# Antibody Fv variants against a peptidylprolyl isomerase

The Fv covers a hydrophobic pocket on a mammalian peptidylprolyl isomerase, lined by aromatic side chains and rimmed by loops. All structures and binding outcomes here are predictions, with no affinity measurements behind them.

Target sequence: MRESKRSNQSEEKNQERVELRNPRKSSSNQGQRGRTFPKKGQTCVVHYTGMLQNGKKFDSSRDRNKPFKFRIGKQEVIKGFEEGAAQMSLGQRAKLTCTPDVAYGATGHPGVIPPNATLIFDVELLNLE

Starting Fv: VH: QVQLQESGPGLVKPSETLSLTCTVSGFPLSQFPGHWVRQAPGKGLEWLGVILFPNLTFYNTPFTSRLTISVDTSKNQFSLKLSSVTAADTAVYYCARLSDSYLDHWGQGTLVTVSS VL: EIVLTQSPDFQSVTPKEKVTITCRASQSVSNKLHWYQQKPDQSPKLLIKHASTLESGIPSRFSGSGSGTDFTLTINSLEAEDAATYYCQQGYSKYLTFGQGTKLEIK

Computed backbone of the complex, before any changes:
């Protein structure tokens, strides 16, 4: 668990430090009463930071100071990100570990994402619309 | 079967915005970044830019202030907007798919003429 | 920014002759150098990937070599259908670049 950052804001929410690996593994949404989860077609509003396994950041909505929005279940993001977000409750912050088969696979992108890279996303689910 | 096809107006007036859409089939845009490349009449290929998940874009330096590339993976489309066009922006515009580090599939290209 | 310089810009060639086209990168691109063929009024078509690997369906008379900064495309026994413009492209940087192109014509 890579430490919580000393920020006054989102970490108090705190399911920070939850780690989801190949995030399709849990089906326990029904076991978490009182929490709100994304439903297919809803817009998820998130902050995220994307990193390689060596900790190198390749993208961050926090650096842009603008939350990212996508519709869950519509294949608008890489598979691992979508599956991980679907398991998050409203207000949760989690680390998503996406192996290549649910990320960019053998393709990657020159100088940014190596072929067969495992990606790590620090994601905070800010809102559902 | 992997396919890409450009669409959009073939004529744009100076100072306006050139807007094109690439519709893809046979592969998920979420796993294969979409690229735009253009070719002015009688000239070579000029790479314009790429969009990666989710909002990470890289634009060729001369275009950073005028170019916007966006994606809608639910429609299997990505698009190009180039603002404040001049006659120098007259070109055939191609969309293409990156695999590894090379562009393995290309659209047929669409000519956009900037003229008053 | 990685500049690719091709040579020659233009060459008129007799069928069955050997043709050599070079591409020089302004800095090392490792083996991330690729070659495309573009015939008039057509989209570019991938010929060679990673400097020397022939794309499926491309005739064996095409070959590529080189690494780092100096790369060569060779056509061994040119055919009339090979009249086209040829481009190199580097995929080492997140900013892709192309060479200026080499136009081959048949005498």
């Amino acid at each position: 668990m890579r430490e919580s950052k000393r920020s006054n804001q989102s970490e108090e929410k705190n399911q920070e430090r939850v780690e989801l690996r190949n995030p399709r593994k849990s089906s326990s949404n029904q076991g978490q009463r009182g929490r709100t989860f994304p439903k297919k077609g809803q817009t998820c509003v998130v902050h995220y930071t994307g990193m390689l396994q060596n900790g190198k950041k390749f993208d961050s909505s926090r650096d842009r100071n603008k939350p990212f929005k996508f519709r869950i279940g519509k294949q608008e993001v890489i598979k691992g990100f979508e599956e991980g977000a679907a398991q998050m409750s409203l207000g949760q912050r989690a680390k998503l570990t996406c192996t290549p088969d649910v990320a960019y696979g053998a393709t990657g992108h020159p100088g940014v994402i190596p072929p067969n890279a495992t990606l790590i996303f620090d994601v905070e689910l800010l809102n559902l619309e | 079967q992997v396919q890409l096809q450009e669409s959009g107006p073939g004529l744009v007036k100076p100072s306006e915005t050139l807007s094109l859409t690439c519709t893809v089939s046979g592969f998920p845009l979420s796993q294969f970044p979409g690229h735009w490349v253009r070719q002015a009449p009688g000239k070579g290929l000029e790479w314009l830019g790429v969009i990666l998940f989710p909002n990470l874009t890289f634009y060729n330096t001369p275009f950073t202030s005028r170019l916007t590339i966006s994606v809608d993976t639910s429609k299997n489309q990505f698009s190009l907007k180039l603002s404040s066009v001049t006659a120098a922006d007259t070109a055939v515009y191609y969309c293409a798919r990156l695999s590894d580090s090379y562009l393995d599939h290309w659209g047929q290209g669409t000519l956009v003429t900037v003229s008053s | 920014e990685i500049v690719l310089t091709q040579s020659p810009d233009f060459q008129s060639v007799t069928p069955k002759e050997k043709v050599t086209i070079t591409c020089r990168a302004s800095q090392s691109v490792s083996n991330k150098l690729h070659w495309y063929q573009q015939k008039p009024d057509q989209s570019p078509k991938l010929l060679i990937k990673h400097a020397s690997t022939l794309e499926s369906g491309i005739p064996s008379r095409f070959s590529g070599s080189g690494s780092g900064t100096d790369f060569t495309l060779t056509i061994n026994s040119l055919e009339a259908e090979d009249a086209a413009t040829y481009y190199c492209q580097q995929g080492y940087s997140k900013y892709l670049t192309f060479g200026q192109g080499t136009k081959l014509e048949i005498k």

HC and LC mark the binder's heavy and light chains, and unprefixed residues belong to the target. Numbering is sequential along each chain.

Initially, CDR-H2 sits against Y48, F68, V77, F81, Y104 and F121, while the loop from H109 to V112 meets both antibody chains. Each candidate is made from, and compared with, the incumbent, the best design so far.

## HC F53Y, LC G91P and LC Y92P

HC F53 lies against V77, F81 and F121, with a backbone hydrogen bond to Y104. In CDR-L3, LC G91 grazes P110, and LC Y92 grazes P110 and G111. The candidate is predicted to bind far worse and is dropped. No reliable pose emerges, so neither the added hydroxyl nor the backbone-restricting prolines can be singled out.

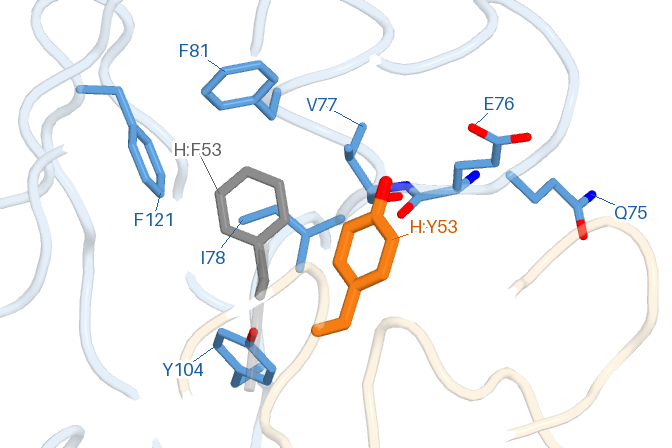
HC F53Y is overlaid on the starting pose near V77, F81 and Y104, with the old side chain gray, the new one orange and target residues blue. These views use one predicted model apiece and draw its polar contacts as dashes; the description keeps to bonds found in a majority of the models.

## HC P54M

HC P54, in CDR-H2, contacts Y48 and F68. With methionine the modelled interface improves, and this candidate becomes the incumbent. HC M54 keeps those partners and adds V77 and F81, probably because its longer, flexible side chain fills more of the pocket.

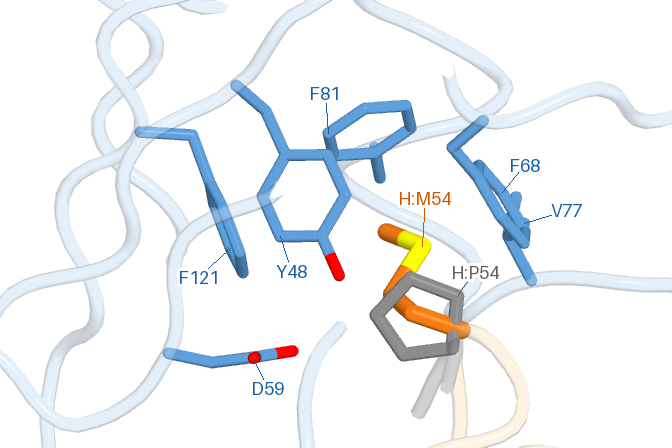
HC P54M is shown with Y48, F68, V77 and F81.

## HC F53M

In the incumbent, HC F53 rests on I78 and Y104. Its replacement is predicted to be helpful and is carried forward. HC M53 retains these contacts and the backbone hydrogen bond and adds V77, although HC P33 loses T107. Methionine may follow the pocket wall more closely than a rigid ring.

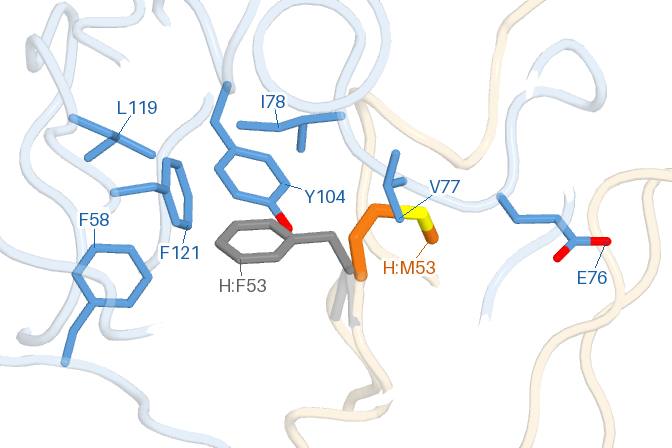
HC F53M is shown with V77, I78 and Y104.

## HC M54P

This mutation restores proline where methionine touches Y48, F68, V77 and F81. The modelled interface deteriorates, so methionine stays. Proline misses V77, and neighboring HC M53 loses its packing against Y104, suggesting that the two positions settle into the pocket together.

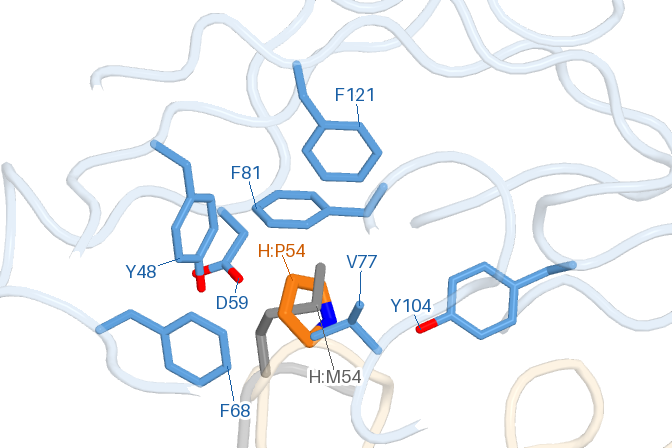
HC M54P appears among Y48, F68, V77 and F81.

## HC Q31K

HC Q31, in CDR-H1, hydrogen-bonds to the backbone of D101 and A103. Lysine is predicted to be harmless but brings no clear gain, and the incumbent stands. Only the D101 bond remains, which suggests some tolerance at this part of the rim.

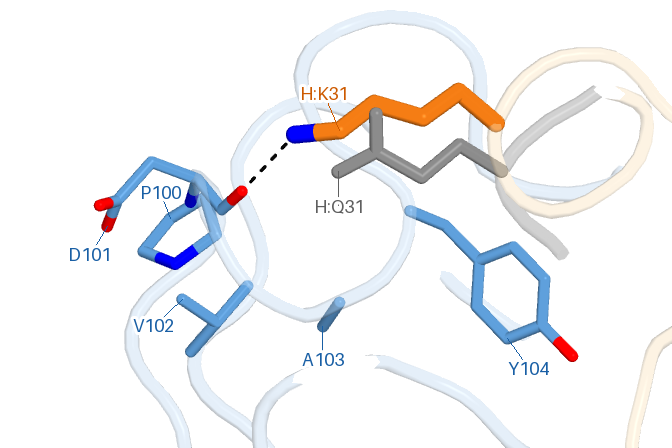
HC Q31K is drawn beside D101 and A103.

## HC M54V

Valine replaces the methionine that spans Y48, F68, V77 and F81. This candidate is predicted to bind far worse and is set aside. HC V54 reaches only F68 and E76, and HC M53 no longer packs against Y104. A short, branched side chain probably leaves the pocket underfilled.

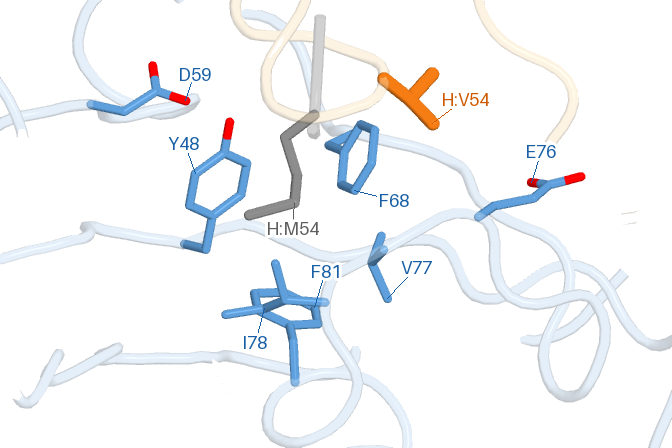
HC M54V is shown with Y48, F68, E76 and F81.

## HC S30T, LC Y92S and LC S93D

All three original residues make only glancing contact: HC S30 with V77, I78, A103 and Y104, LC Y92 with P110 and G111, and LC S93 with P110. Together the mutations are predicted to be helpful, and all enter the incumbent. The new side chains remain peripheral, with HC T30 also brushing Q75, while HC Q31 gains a hydrogen bond to the P100 backbone. A subtle shift of CDR-H1 may contribute, but no single mutation can be credited.

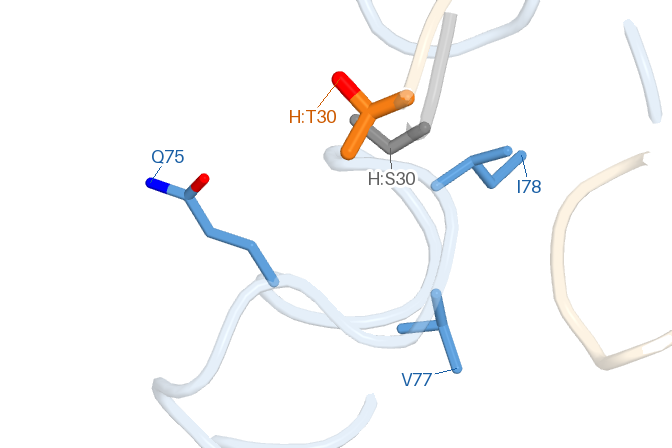
HC S30T appears beside Q75, V77 and I78.

## HC Q31R, HC M54P and HC D100S

HC Q31 bonds to the backbone of P100, D101 and A103, and the pocket contacts of HC M54 now include F121. HC D100, in CDR-H3, skims A106, T107 and P115. The modelled interface deteriorates sharply, and the combination is rejected. Arginine keeps only the A103 bond and leans on Y104, proline gives up F81 and F121, and serine grazes T107 and P110. HC M53 also loses packing against I78 and Y104, despite new contacts for HC N55 and HC L56. Proline probably contributes, given its earlier result alone.

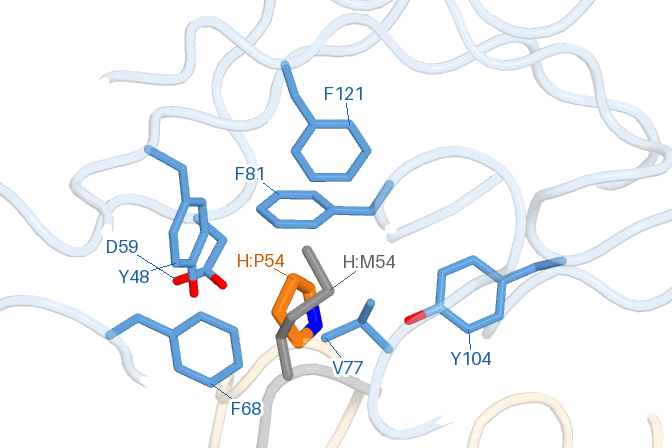
HC M54P is drawn with Y48, F68, F81 and F121.

## HC D100E

This mutation lengthens the acidic side chain that lightly touches A106, T107 and P115. It is predicted to be harmful and is not kept. Glutamate brushes P110 instead of P115, and HC Q31 loses its P100 bond. These small changes do not clearly explain the result.

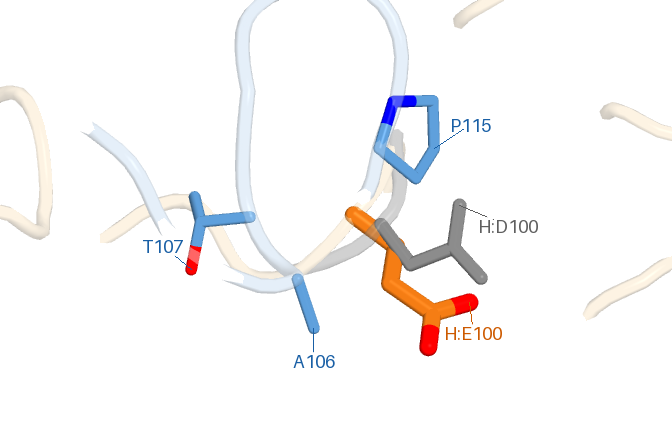
HC D100E is shown near A106, T107 and P115.

## HC M54W

Tryptophan replaces the methionine lying among Y48, F68, V77, F81 and F121. Predicted binding is far worse, leaving the incumbent in place. HC W54 contacts only V77 and I78, and CDR-H1 contacts rearrange. The rigid indole is probably too bulky to sit against the aromatic lining.

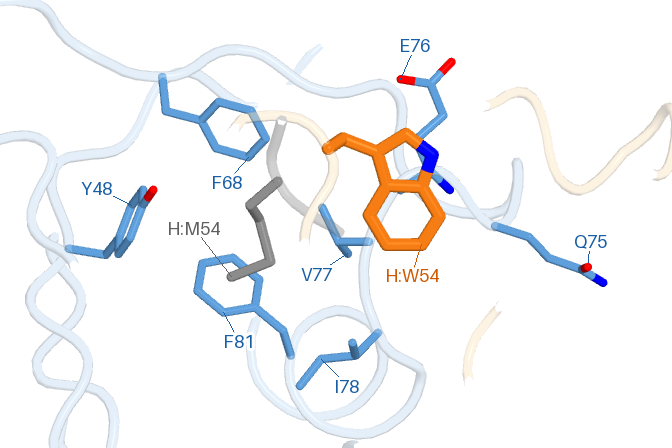
HC M54W appears with Y48, F68, V77 and I78.

## HC M53H

HC M53 fits against V77, I78 and Y104. Histidine is predicted to be very harmful and is discarded. It keeps I78, Y104 and the backbone hydrogen bond but loses V77, while HC M54 loses F121 and CDR-H1 sheds contacts. A polar ring seems poorly matched to this nonpolar wall.

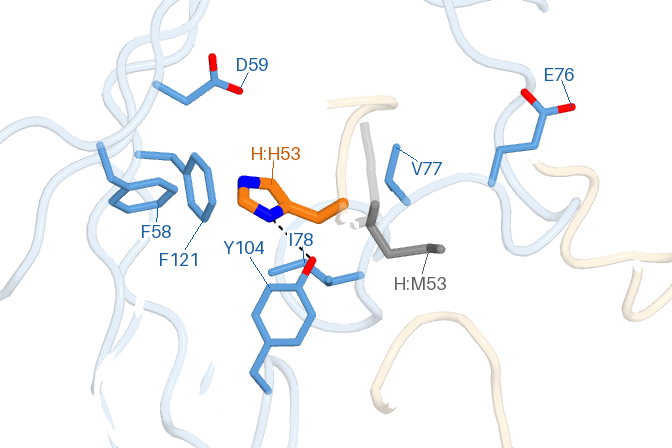
HC M53H is drawn against V77, I78 and Y104.

## HC M53D

Aspartate introduces a negative charge where methionine meets V77, I78 and Y104. The candidate is predicted to bind far worse, and HC M53 is retained. There is no dependable pose to inspect, but burying a carboxylate among hydrophobic residues is likely to be costly.

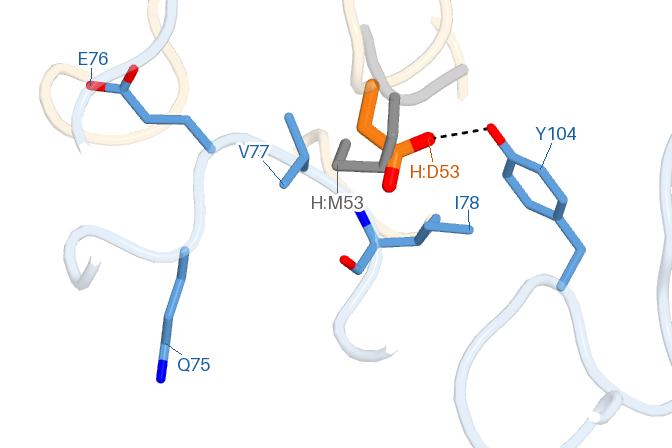
HC M53D is shown with E76, V77, I78 and Y104.

## HC P33L

HC P33, in CDR-H1, rests on Y104. With leucine the modelled interface deteriorates, so proline stays. HC L33 keeps Y104 and adds H109, but HC Q31 loses its P100 bond and HC M54 loses F121. The larger residue may nudge the surrounding loops out of position.

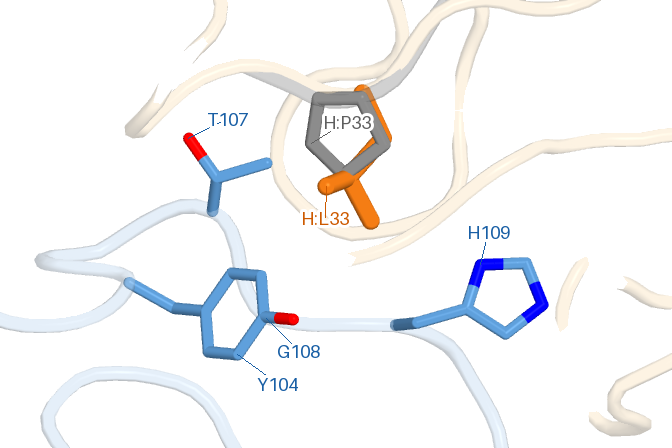
HC P33L appears beside Y104 and H109.

## HC V50I, HC D100S and LC S92N

HC V50, in CDR-H2, contacts H109. HC D100 skims A106, T107 and P115, and LC S92 skims P110 and G111. The set is predicted to be very harmful, and none of it is kept. Isoleucine still meets H109, the other two positions remain marginal, and HC Q31 loses its P100 bond. The contacts explain neither the size of the effect nor which mutation causes it.

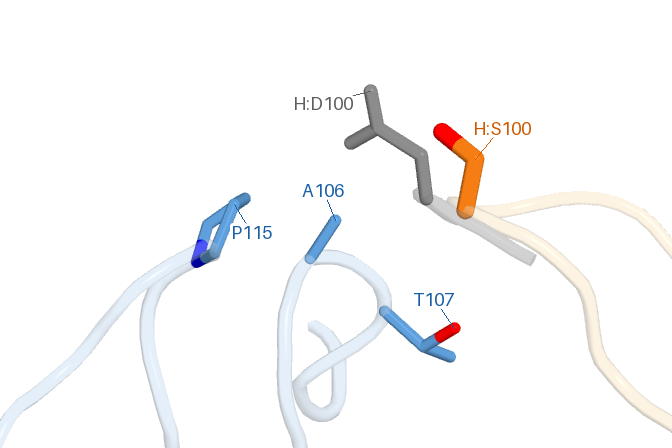
HC D100S is drawn near A106, T107 and P115.

## HC L52Y

HC L52, in CDR-H2, touches both Y104 and H109. The tyrosine candidate is predicted to bind far worse and is dropped. HC Y52 trades Y104 for V112. Although HC T30 and HC P33 gain contacts, HC Q31 loses its P100 and D101 bonds and HC F32 loses T107, suggesting that the larger ring displaces CDR-H1.

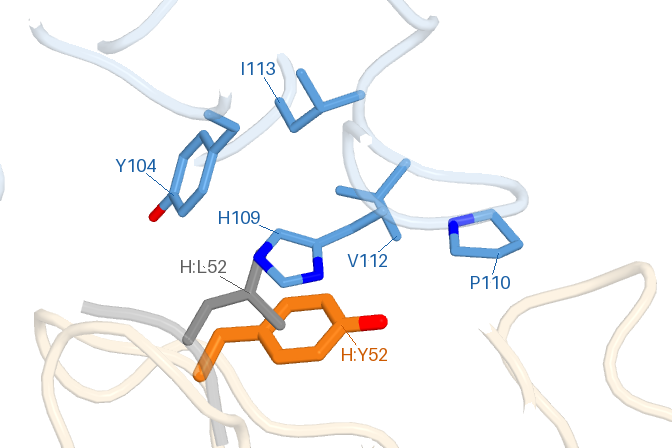
HC L52Y is shown with Y104, H109 and V112.

## The final design and what the target favors

The best design carries HC S30T, HC F53M, HC P54M, LC Y92S and LC S93D, and is predicted to bind far better than the starting Fv.

Final Fv: VH: QVQLQESGPGLVKPSETLSLTCTVSGFPLTQFPGHWVRQAPGKGLEWLGVILMMNLTFYNTPFTSRLTISVDTSKNQFSLKLSSVTAADTAVYYCARLSDSYLDHWGQGTLVTVSS VL: EIVLTQSPDFQSVTPKEKVTITCRASQSVSNKLHWYQQKPDQSPKLLIKHASTLESGIPSRFSGSGSGTDFTLTINSLEAEDAATYYCQQGSDKYLTFGQGTKLEIK

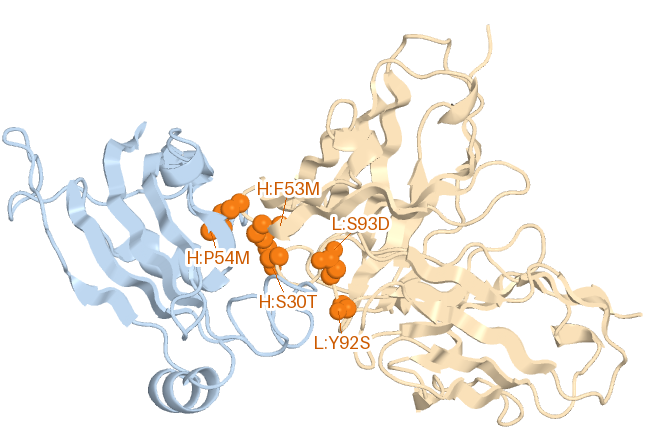
The final complex shows the target in pale blue and the binder in pale orange, with side chains that differ from the start as orange spheres.

The predictions favor flexible, nonpolar side chains in the pocket: methionine at HC 53 against V77, I78 and Y104, and methionine at HC 54 against Y48, F68, V77, F81 and F121. At the rim, they favor leucine over tyrosine at HC 52, proline over leucine at HC 33, and aspartate over glutamate at HC 100. HC 31 accepts glutamine or lysine as a hydrogen-bond donor to the target backbone. HC V50, HC F58, HC L98 and LC K94 hold the loop from H109 to V112, although none is varied alone.

The predictions disfavor histidine or aspartate at HC 53 and proline, valine or tryptophan at HC 54. In this pocket, hydrophobicity appears to need the matching length and shape.